# Mutating a nanobody against a Microviridae Hedgehog-like domain

The target was a Hedgehog N-terminal signalling domain-containing protein from an unclassified Microviridae virus, possibly just one domain of it. The binding site lay mainly on helices and was rich in aromatic and aliphatic side chains.

Target sequence: MYTVQFKDGVPTNTLENVMRMYMYILSYIHFTIFNKYMVITSTTDGKHGRNSLHYKGLAIDIRTKDKSAMQVNQFVNFVKFHFDKTLDVVLEKDHIHVEYDPK

Starting nanobody (VHH, 123 residues): QVQLQESGGGLVQAGGSLRLSCAASERLTLIFAIGWFRQAPGREREFLAQINLLNGRTYYAESVKDRTTISRDNAKNTVYLEMNNLNADDTGIYFCAAKIFPPPSPRGNYDYWGQGTQVTVSS

Here is the predicted structure of the unmutated complex.
Amino acid sequence: MYTVQFKDGVPTNTLENVMRMYMYILSYIHFTIFNKYMVITSTTDGKHGRNSLHYKGLAIDIRTKDKSAMQVNQFVNFVKFHFDKTLDVVLEKDHIHVEYDPK
Amino acid sequence: QVQLQESGGGLVQAGGSLRLSCAASERLTLIFAIGWFRQAPGREREFLAQINLLNGRTYYAESVKDRTTISRDNAKNTVYLEMNNLNADDTGIYFCAAKIFPPPSPRGNYDYWGQGTQVTVSS
């Protein structure tokens, strides 16, 4: 399990246990693909939609700015494939949004 | 569920080379790693090589690393094992195996195994 980093000011202990478990699994996949530590840019903080799973501790945003588009797509596709029943993954302009929303 | 099929085995002269193929039923970019093993008669299964399919990193057993290459072709969903300078001790059944998902440790178990292909080295 690899180290997860948090951007300054991001709450580090407000995630529900299930989302925290996925965060650590994602950090291993992230390090394998990018050879860089995963940086969380949002948990329960920030301004999101009214019903956002961020506010419930069930979502994280992952930094993308220092990564190639090819490797970012590889990460997104791998995670979508292996967690298609539990995680929603959305690639946005400057981050990857991941939320626990079991189907 | 991933199916693996080895091919390229057969009879090889001592000093010769082999090139084995491991065809996967799933895109290689969705598999964590593929490794090659062999089993000689009366011996335990022996690790030979592994390629991580997320980053391309390769890892070889010390006993064969100077004459062995593992590689991949993502377009063909196939991983290859090449081995040169064969001798009688290289005779056995060669298997490929896949780690579909990253294990909790780097040395986690392989999830799926091919049926194997026989390699016989004649003296």
């Amino acid at each position: 399990m690899y180290t997860v980093q948090f951007k300054d000011g991001v709450p580090t202990n407000t995630l529900e246990n299930v989302m925290r478990m996925y965060m650590y699994i994602l950090s291993y996949i992230h390090f394998t693909i990018f050879n860089k530590y995963m940086v969380i840019t949002s948990t329960t903080d920030g301004k999101h939609g009214r019903n956002s799973l961020h506010y419930k501790g069930l979502a994280i945003d992952i930094r993308t700015k220092d990564k190639s588009a090819m490797q970012v797509n590889q990460f997104v596709n791998f995670v979508k494939f292996h967690f298609d029943k539990t995680l929603d993954v959305v690639l946005e302009k400057d981050h990857i949004h991941v939320e626990y929303d079991p189907k | 569920q991933v199916q693996l099929q080895e091919s390229g085995g057969g009879l090889v002269q001592a000093g010769g080379s082999l090139r084995l193929s491991c065809a996967a039923s799933e895109r290689l970019t969705l598999i964590f790693a593929i490794g090659w093993f062999r089993q000689a008669p009366g011996r335990e299964r022996e690790f030979l090589a592994q390629i991580n399919l997320l980053n391309g990193r390769t890892y070889y057993a010390e006993s064969v690393k100077d004459r062995t290459t593992i590689s991949r072709d993502n377009a063909k969903n196939t991983v290859y094992l090449e081995m040169n300078n064969l001798n009688a001790d290289d005779t056995g059944i060669y298997f490929c195996a896949a780690k579909i998902f990253p294990p909790p440790s780097p040395r986690g178990n392989y999830d799926y195994w091919g049926q194997g292909t026989q390699v016989t080295v004649s003296s």

Numbering runs sequentially along each chain, not by an antibody scheme. All structures and binding effects here were computed, and none was checked by experiment. Each step mutated the current lead, initially the starting nanobody, and was compared with it.

## Step 1: N52Q

N52Q lengthened the nanobody's Asn52, a CDR2 residue that only grazed target Thr32. Predicted binding was weaker. Gln52 stayed just as peripheral and nanobody Leu54 gained contact with target Gln74, so the contacts did not explain the decline.

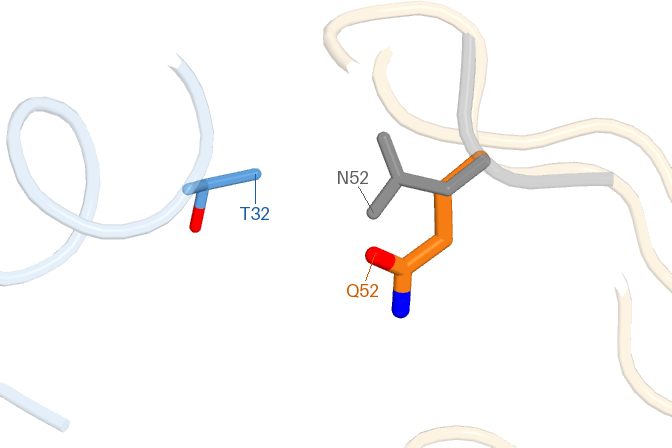
N52Q near Thr32, with the old side chain in gray, the new one in orange and the target in blue. Throughout, dashed lines are the polar contacts of just the one model drawn; the text goes by what most predictions agree on, which may be fewer bonds.

## Step 2: L30Y and F101Q

In CDR1, Leu30 lay against target Phe81 and made a backbone hydrogen bond to His82. In CDR3, Phe101 contacted target Ile25, Ile29, Phe78, His82 and Phe83.

Replacing both left predicted binding about the same, and the lead stayed. Gln101 had no stable contact, but Tyr30 added target Asn77, and nanobody Pro103 and Pro104 settled against target Tyr28. Those gains may have offset losing the phenylalanine.

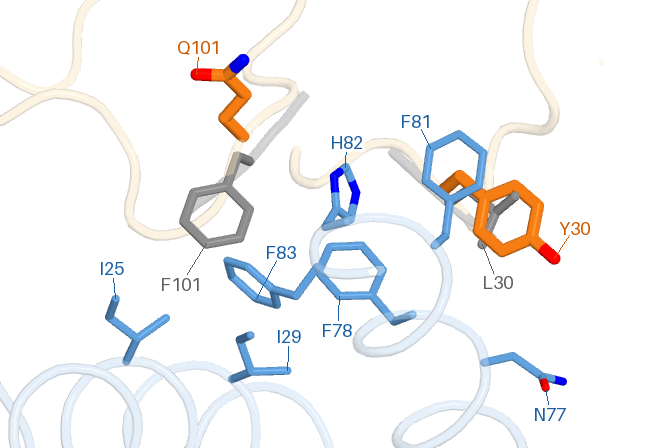
L30Y and F101Q with target Ile25, Ile29, Asn77, Phe78, Phe81, His82 and Phe83.

## Step 3: I31Y and P102Y

Tyrosines replaced CDR1 Ile31, which brushed target Phe78, and CDR3 Pro102, which rested on Tyr28 and Phe78. The pair was predicted to diminish binding sharply. Tyr31 remained marginal, Tyr102 kept only Tyr28, and nanobody Phe101 lost target Ile29 and His82. The added bulk may have displaced CDR3, though either mutation could have been responsible.

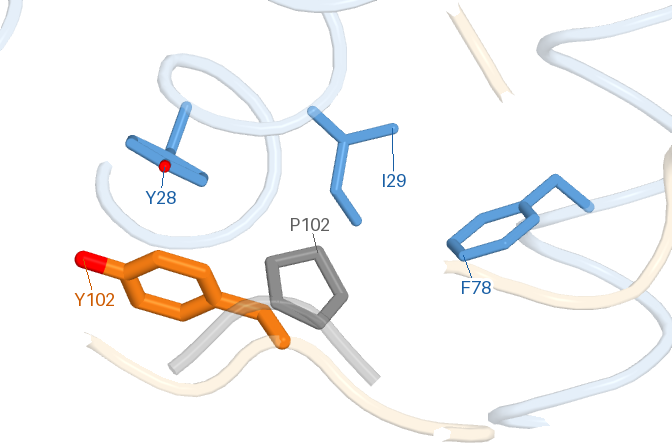
P102Y with target Tyr28, Ile29 and Phe78.

## Step 4: P102D

Here Pro102, the nanobody's contact with target Tyr28 and Phe78, became aspartate. Predicted binding hardly changed, and the mutation was not kept. Asp102 made no lasting contact, but nanobody Phe101 and Pro106 picked up Tyr28 while Pro103 reached Phe83. The loop apparently compensated by rearranging.

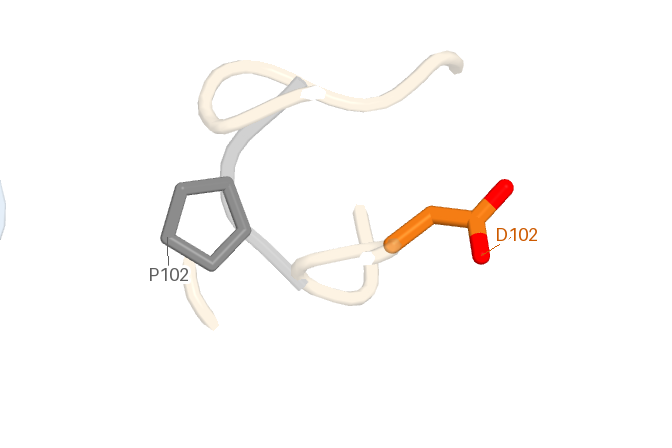
P102D, with the old binder overlaid on the new pose.

## Step 5: P102S

Serine was next to replace the proline lying on target Tyr28 and Phe78. This was predicted to diminish binding. Ser102 also failed to engage the target, and the only gain was nanobody Phe101 meeting Tyr28. Less compensation by the loop could explain why it fared worse than aspartate.

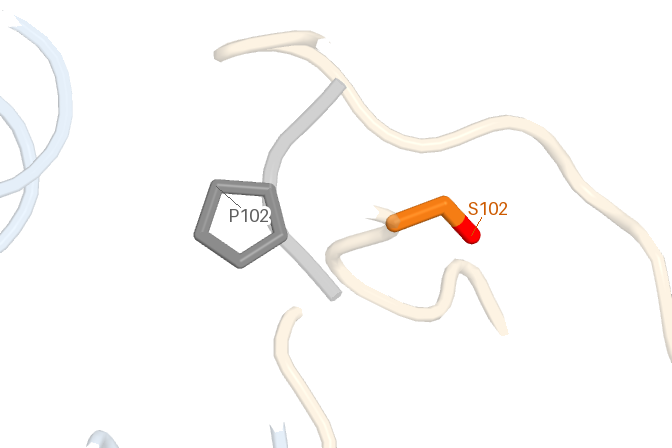
P102S, with the old binder superimposed on the new pose.

## Step 6: F32Q and P102F

CDR1 Phe32 lightly touched target Tyr28, Thr32 and Phe78. It became glutamine, while Pro102, on Tyr28 and Phe78, became phenylalanine.

Predicted binding was much weaker. Both new residues merely skimmed the target, nanobody Phe101 lost Ile25 and Ile29, and Leu54 lost its backbone hydrogen bond to target Gln74. The pair seemed to disturb the fit across several loops.

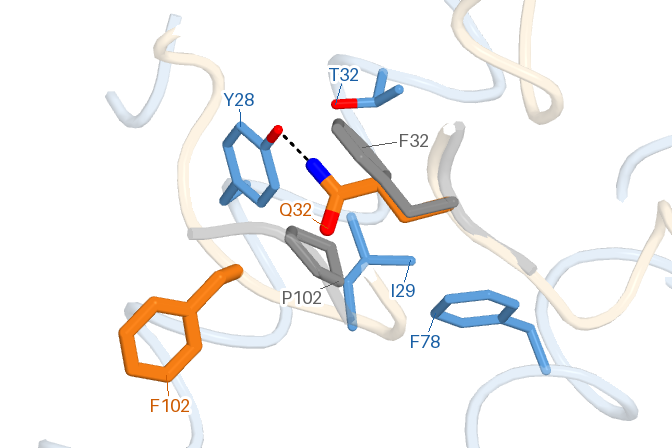
P102F and F32Q with target Tyr28, Ile29, Thr32 and Phe78.

## Step 7: T29A and I100W

CDR1 Thr29 made glancing contact with target Phe78, and CDR3 Ile100 leaned on His82. Changing them to alanine and tryptophan was predicted to boost binding, and this design became the current lead.

Ala29 stayed peripheral, whereas Trp100 covered both Phe81 and His82. Nanobody Pro103 gained target Tyr28, although Phe101 let go of Ile25 and Ile29. A broad indole ring against two aromatic residues was a plausible source of the gain, but neither mutation was tested alone.

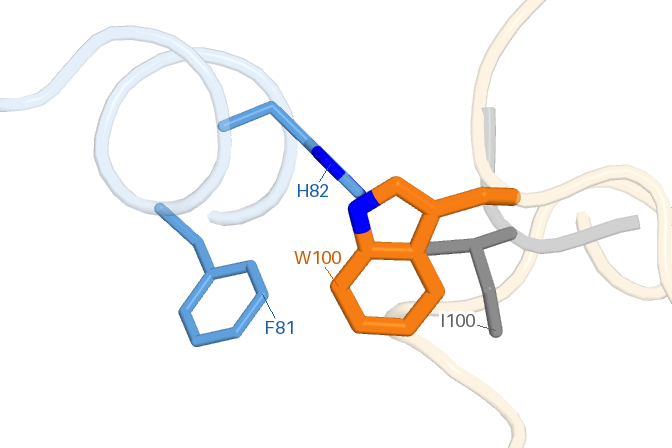
I100W with target Phe81 and His82.

## Step 8: W100L and P102N

Leucine replaced Trp100, which spanned target Phe81 and His82, and asparagine replaced Pro102, now against Tyr28, Ile29 and Phe78. Predicted binding came out weaker. Leu100 only brushed His82, and Asn102 held no stable contact. Nanobody Phe101 moved onto target Ile25, Tyr28 and Ile29, apparently too little to make up for the lost packing.

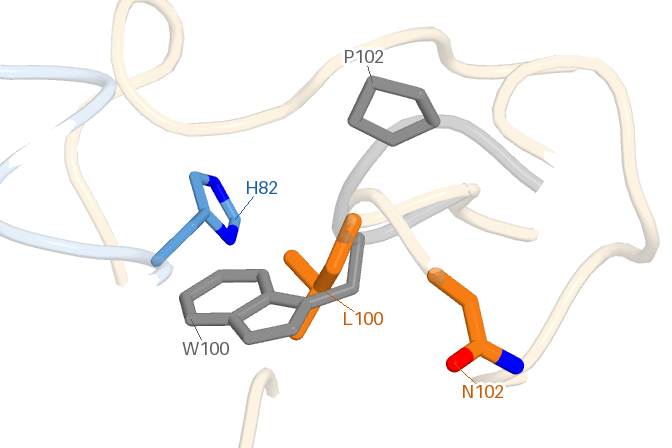
P102N and W100L near target His82, with the old binder overlaid on the new pose.

## Step 9: N55Q and F101E

CDR2 Asn55 sat against target Thr32 and hydrogen-bonded to its backbone, while Phe101 rested on His82. With glutamine and glutamate in their places, predicted binding was far weaker. Gln55 lost the hydrogen bond and Glu101 had no persistent partner. The longer amide may have been out of register, and a carboxylate may have suited the aromatic surface poorly.

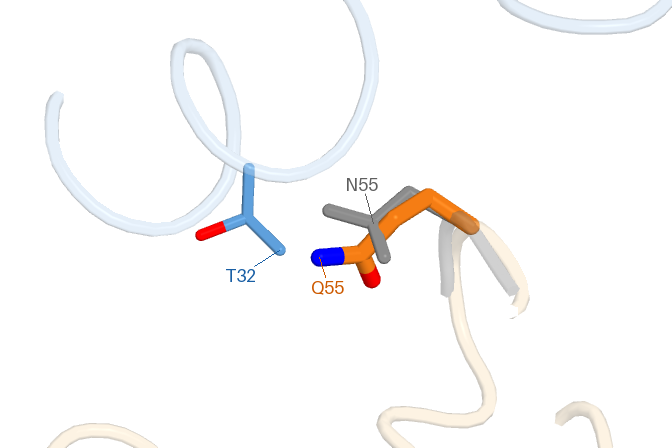
N55Q beside target Thr32.

## Step 10: L30Y and L54I

L30Y changed the leucine at target Phe81 and His82. L54I changed the CDR2 leucine that nestled against Thr32, Ile33 and Phe78 and made a backbone hydrogen bond to Gln74.

Together they were predicted to diminish binding greatly. Both positions kept their partners, yet nanobody Asn55 lost its packing with Thr32 and Pro103 left Tyr28. Since Tyr30 had been tolerated in step 2, isoleucine's branching near the backbone was a suspect, though an unproven one.

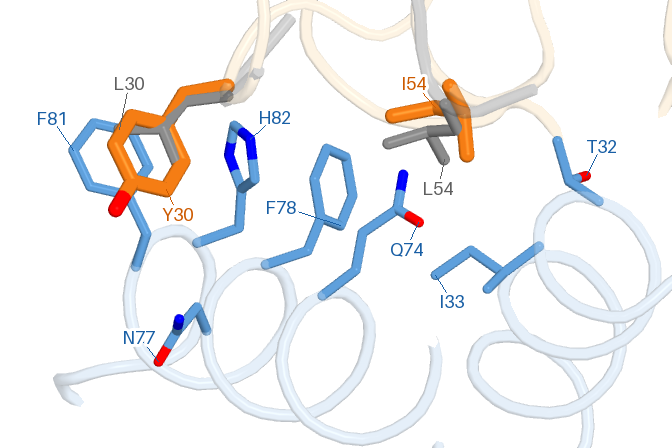
L54I and L30Y with target Thr32, Ile33, Gln74, Asn77, Phe78, Phe81 and His82.

## Step 11: I31L

Nanobody Ile31, at the fringe of target Phe78, was swapped for its isomer leucine. Predicted binding was weaker. Leu31 was equally marginal, but nanobody Pro102 lost target Ile29, suggesting that position 31 helped support the neighboring loop.

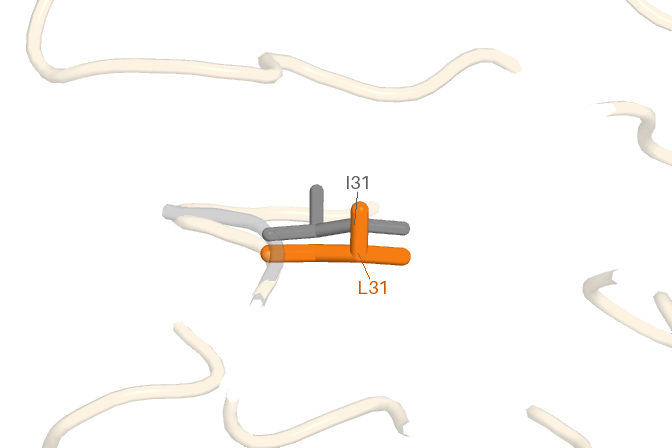
Close-up of I31L in the nanobody.

## Step 12: L53I

CDR2 Leu53 had only a faint contact with target Gln74. Isoleucine here was predicted to diminish binding substantially. The faint contact persisted, and nanobody Pro103 lost target Tyr28. That hardly accounted for so large an effect, and a change in CDR2 shape was only a possibility.

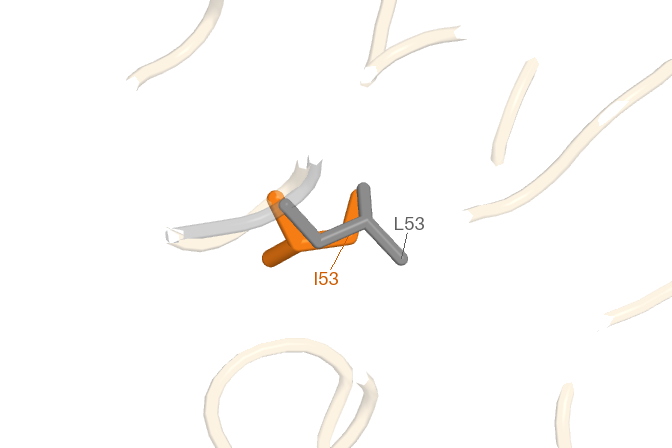
Close-up of L53I in the nanobody.

## Step 13: N55Y and F101S

Tyrosine replaced Asn55, the hydrogen-bond partner of the target's Thr32 backbone, and serine replaced Phe101 on His82. Predicted binding was much weaker. The model found no reliable binding arrangement, so new contacts could not be assigned. Losing both the small amide and the aromatic contact may have been too much.

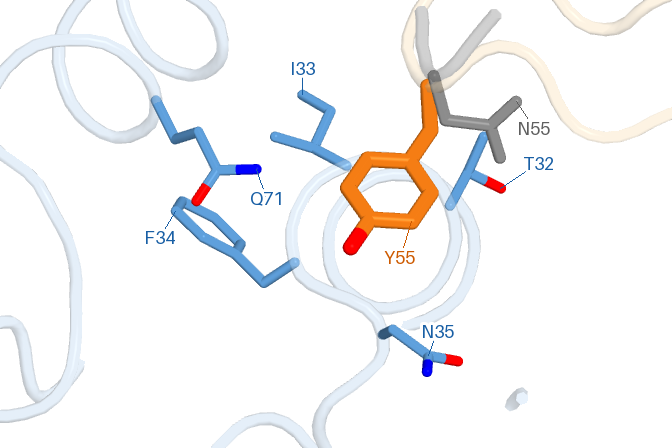
N55Y with target Thr32, Ile33, Phe34, Asn35 and Gln71.

## Step 14: L53I and L54A

Leu53, which grazed target Gln74, again became isoleucine, and Leu54, seated on Thr32, Ile33 and Phe78, shrank to alanine. The combination was predicted to diminish binding severely, and its placement on the target was uncertain. Alanine would fill less of the hydrophobic patch, but L53I alone had already been very costly, so alanine's share was unclear.

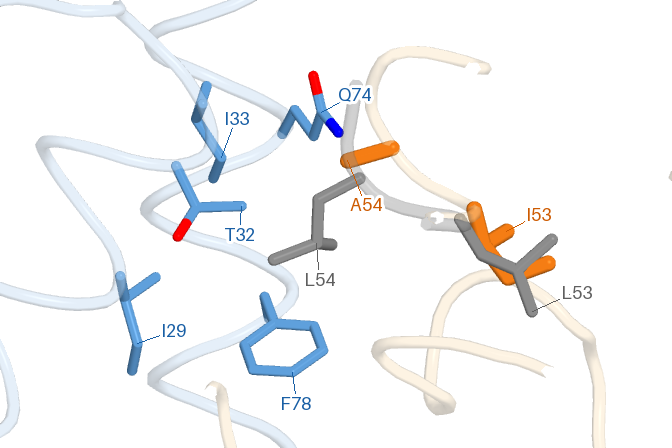
L54A and L53I overlaid on the earlier design's pose, with target Ile29, Thr32, Ile33, Gln74 and Phe78.

## Step 15: L30M

Nanobody Leu30, with its side chain on target Phe81 and its backbone bonded to His82, became methionine. Predicted binding was stronger, making this the current lead. Met30 preserved both interactions and also reached Asn77. Its longer, flexible side chain probably followed the helix surface more closely.

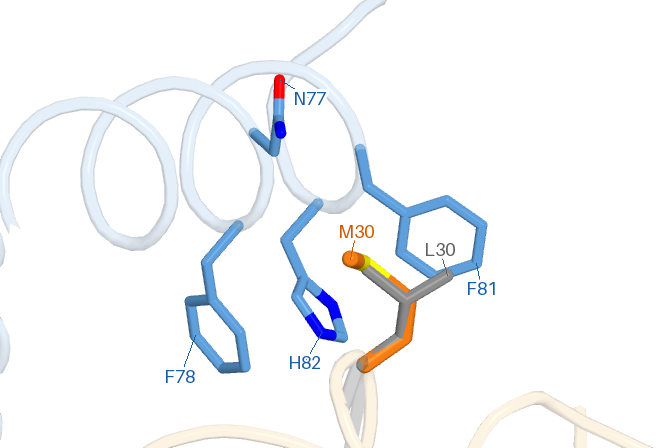
L30M with target Asn77, Phe78, Phe81 and His82.

## Step 16: L53Y and N55D

Tyrosine replaced Leu53 at the edge of target Gln74, and aspartate replaced Asn55 at the Thr32 backbone. Predicted binding was far weaker, with no dependable model of the complex. Aspartate lacks asparagine's side-chain hydrogen-bond donor, and tyrosine may have crowded CDR2, but their effects could not be separated.

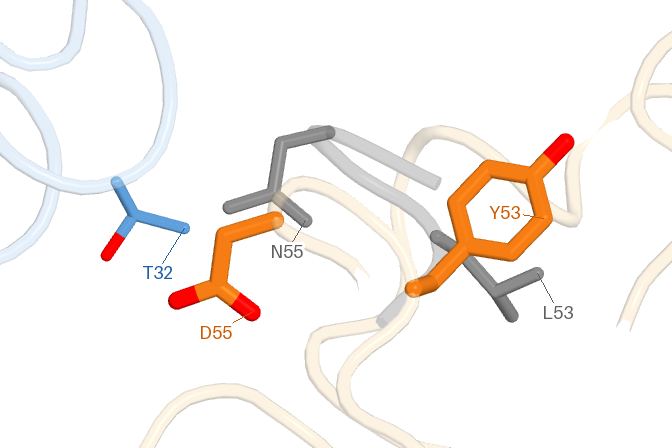
N55D and L53Y near target Thr32.

## Step 17: F101R and N109G

Two CDR3 residues changed: Phe101, which lay on target His82, and Asn109, which had no regular target contact. The pair was predicted to boost binding and was carried forward as the current lead.

Arg101 lay along His82 and Phe83 and hydrogen-bonded to the His82 backbone. Arginine can pack with its long stem while donating a hydrogen bond from its tip, which plausibly suited this helix end. Gly109 stayed off the target, although it might have helped through loop shape.

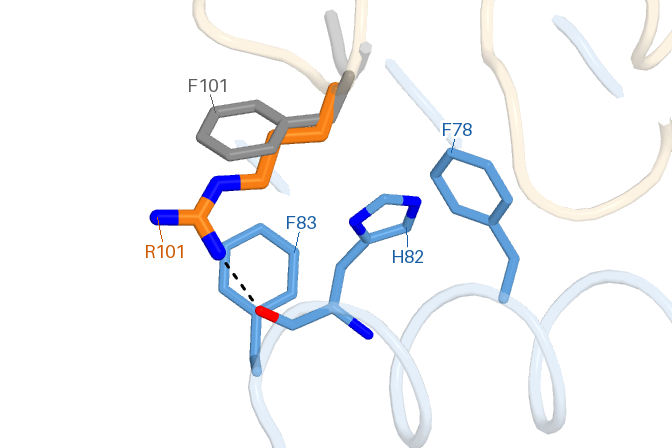
F101R with target Phe78, His82 and Phe83.

## Step 18: P102Y

Tyrosine was now tried alone in place of nanobody Pro102, which contacted target Tyr28, Ile29 and Phe78. It was predicted to diminish binding. Tyr102 sat on Ile25, Ile29 and Phe83, while nanobody Pro103 shifted from Ile25 to Tyr28 and Arg101 lost its hydrogen bond. The larger ring seemed to find new contacts at its neighbors' expense.

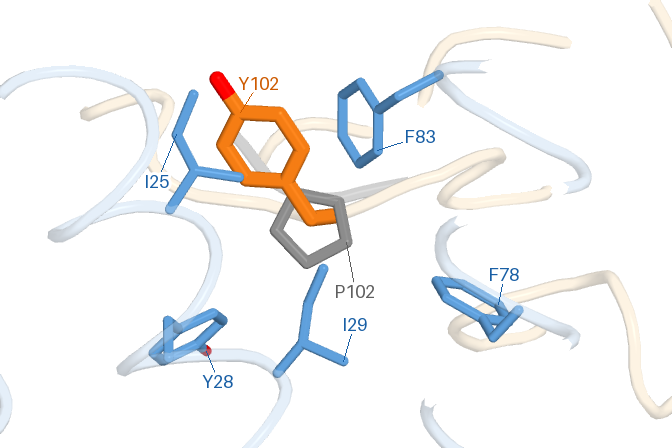
P102Y with target Ile25, Tyr28, Ile29, Phe78 and Phe83.

## Step 19: L54K

Lysine replaced nanobody Leu54, which covered target Thr32, Ile33 and Phe78 and bonded through its backbone to Gln74. Predicted binding was much weaker, and no trustworthy pose emerged. Burying a charge against this largely nonpolar patch was probably unfavorable.

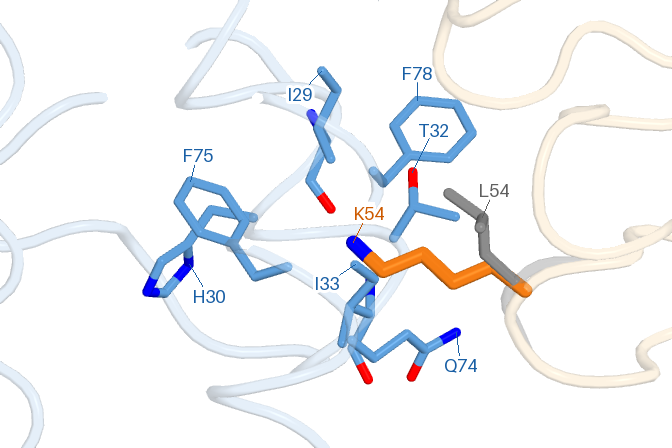
L54K overlaid on the earlier design's pose, with target Ile29, His30, Thr32, Ile33, Gln74, Phe75 and Phe78.

## What this target wants from a binder

The best design came from step 17 and carried T29A, L30M, I100W, F101R and N109G. Its modeled interface was confident, and its predicted binding was far stronger than that of the starting nanobody.

Final sequence: QVQLQESGGGLVQAGGSLRLSCAASERLAMIFAIGWFRQAPGREREFLAQINLLNGRTYYAESVKDRTTISRDNAKNTVYLEMNNLNADDTGIYFCAAKWRPPPSPRGGYDYWGQGTQVTVSS

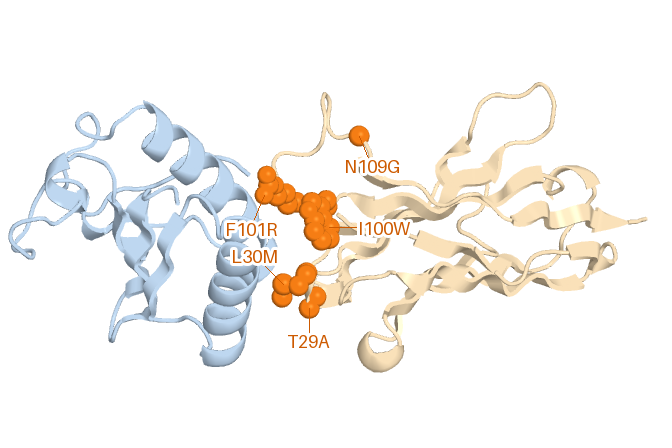
The final complex, with the target in pale blue, the nanobody in pale orange and the mutated side chains as orange spheres.

Around target Asn77, Phe81, His82 and Phe83, the predictions favored long or broad side chains: flexible Met30, aromatic Trp100 and hydrogen-bonding Arg101, with nanobody Glu26 also resting on Phe81. Of those mutations, only L30M was shown to help on its own.

At target Ile25, Tyr28, Ile29 and Phe78, they favored compact packing by nanobody Pro102 and Pro103, with Phe32 alongside. Aspartate was tolerated at 102, but no replacement improved on proline. Around target Thr32 and Ile33, they favored keeping hydrophobic Leu54 and the short amide of Asn55.

The predictions argued against aromatic rings at nanobody position 102, lysine at 54 and changes to CDR2 generally, since every variant altered at positions 52 to 55 fared worse. They also favored leaving Ile31, Asn52 and Leu53 alone: these residues scarcely met the target, yet even conservative swaps weakened predicted binding.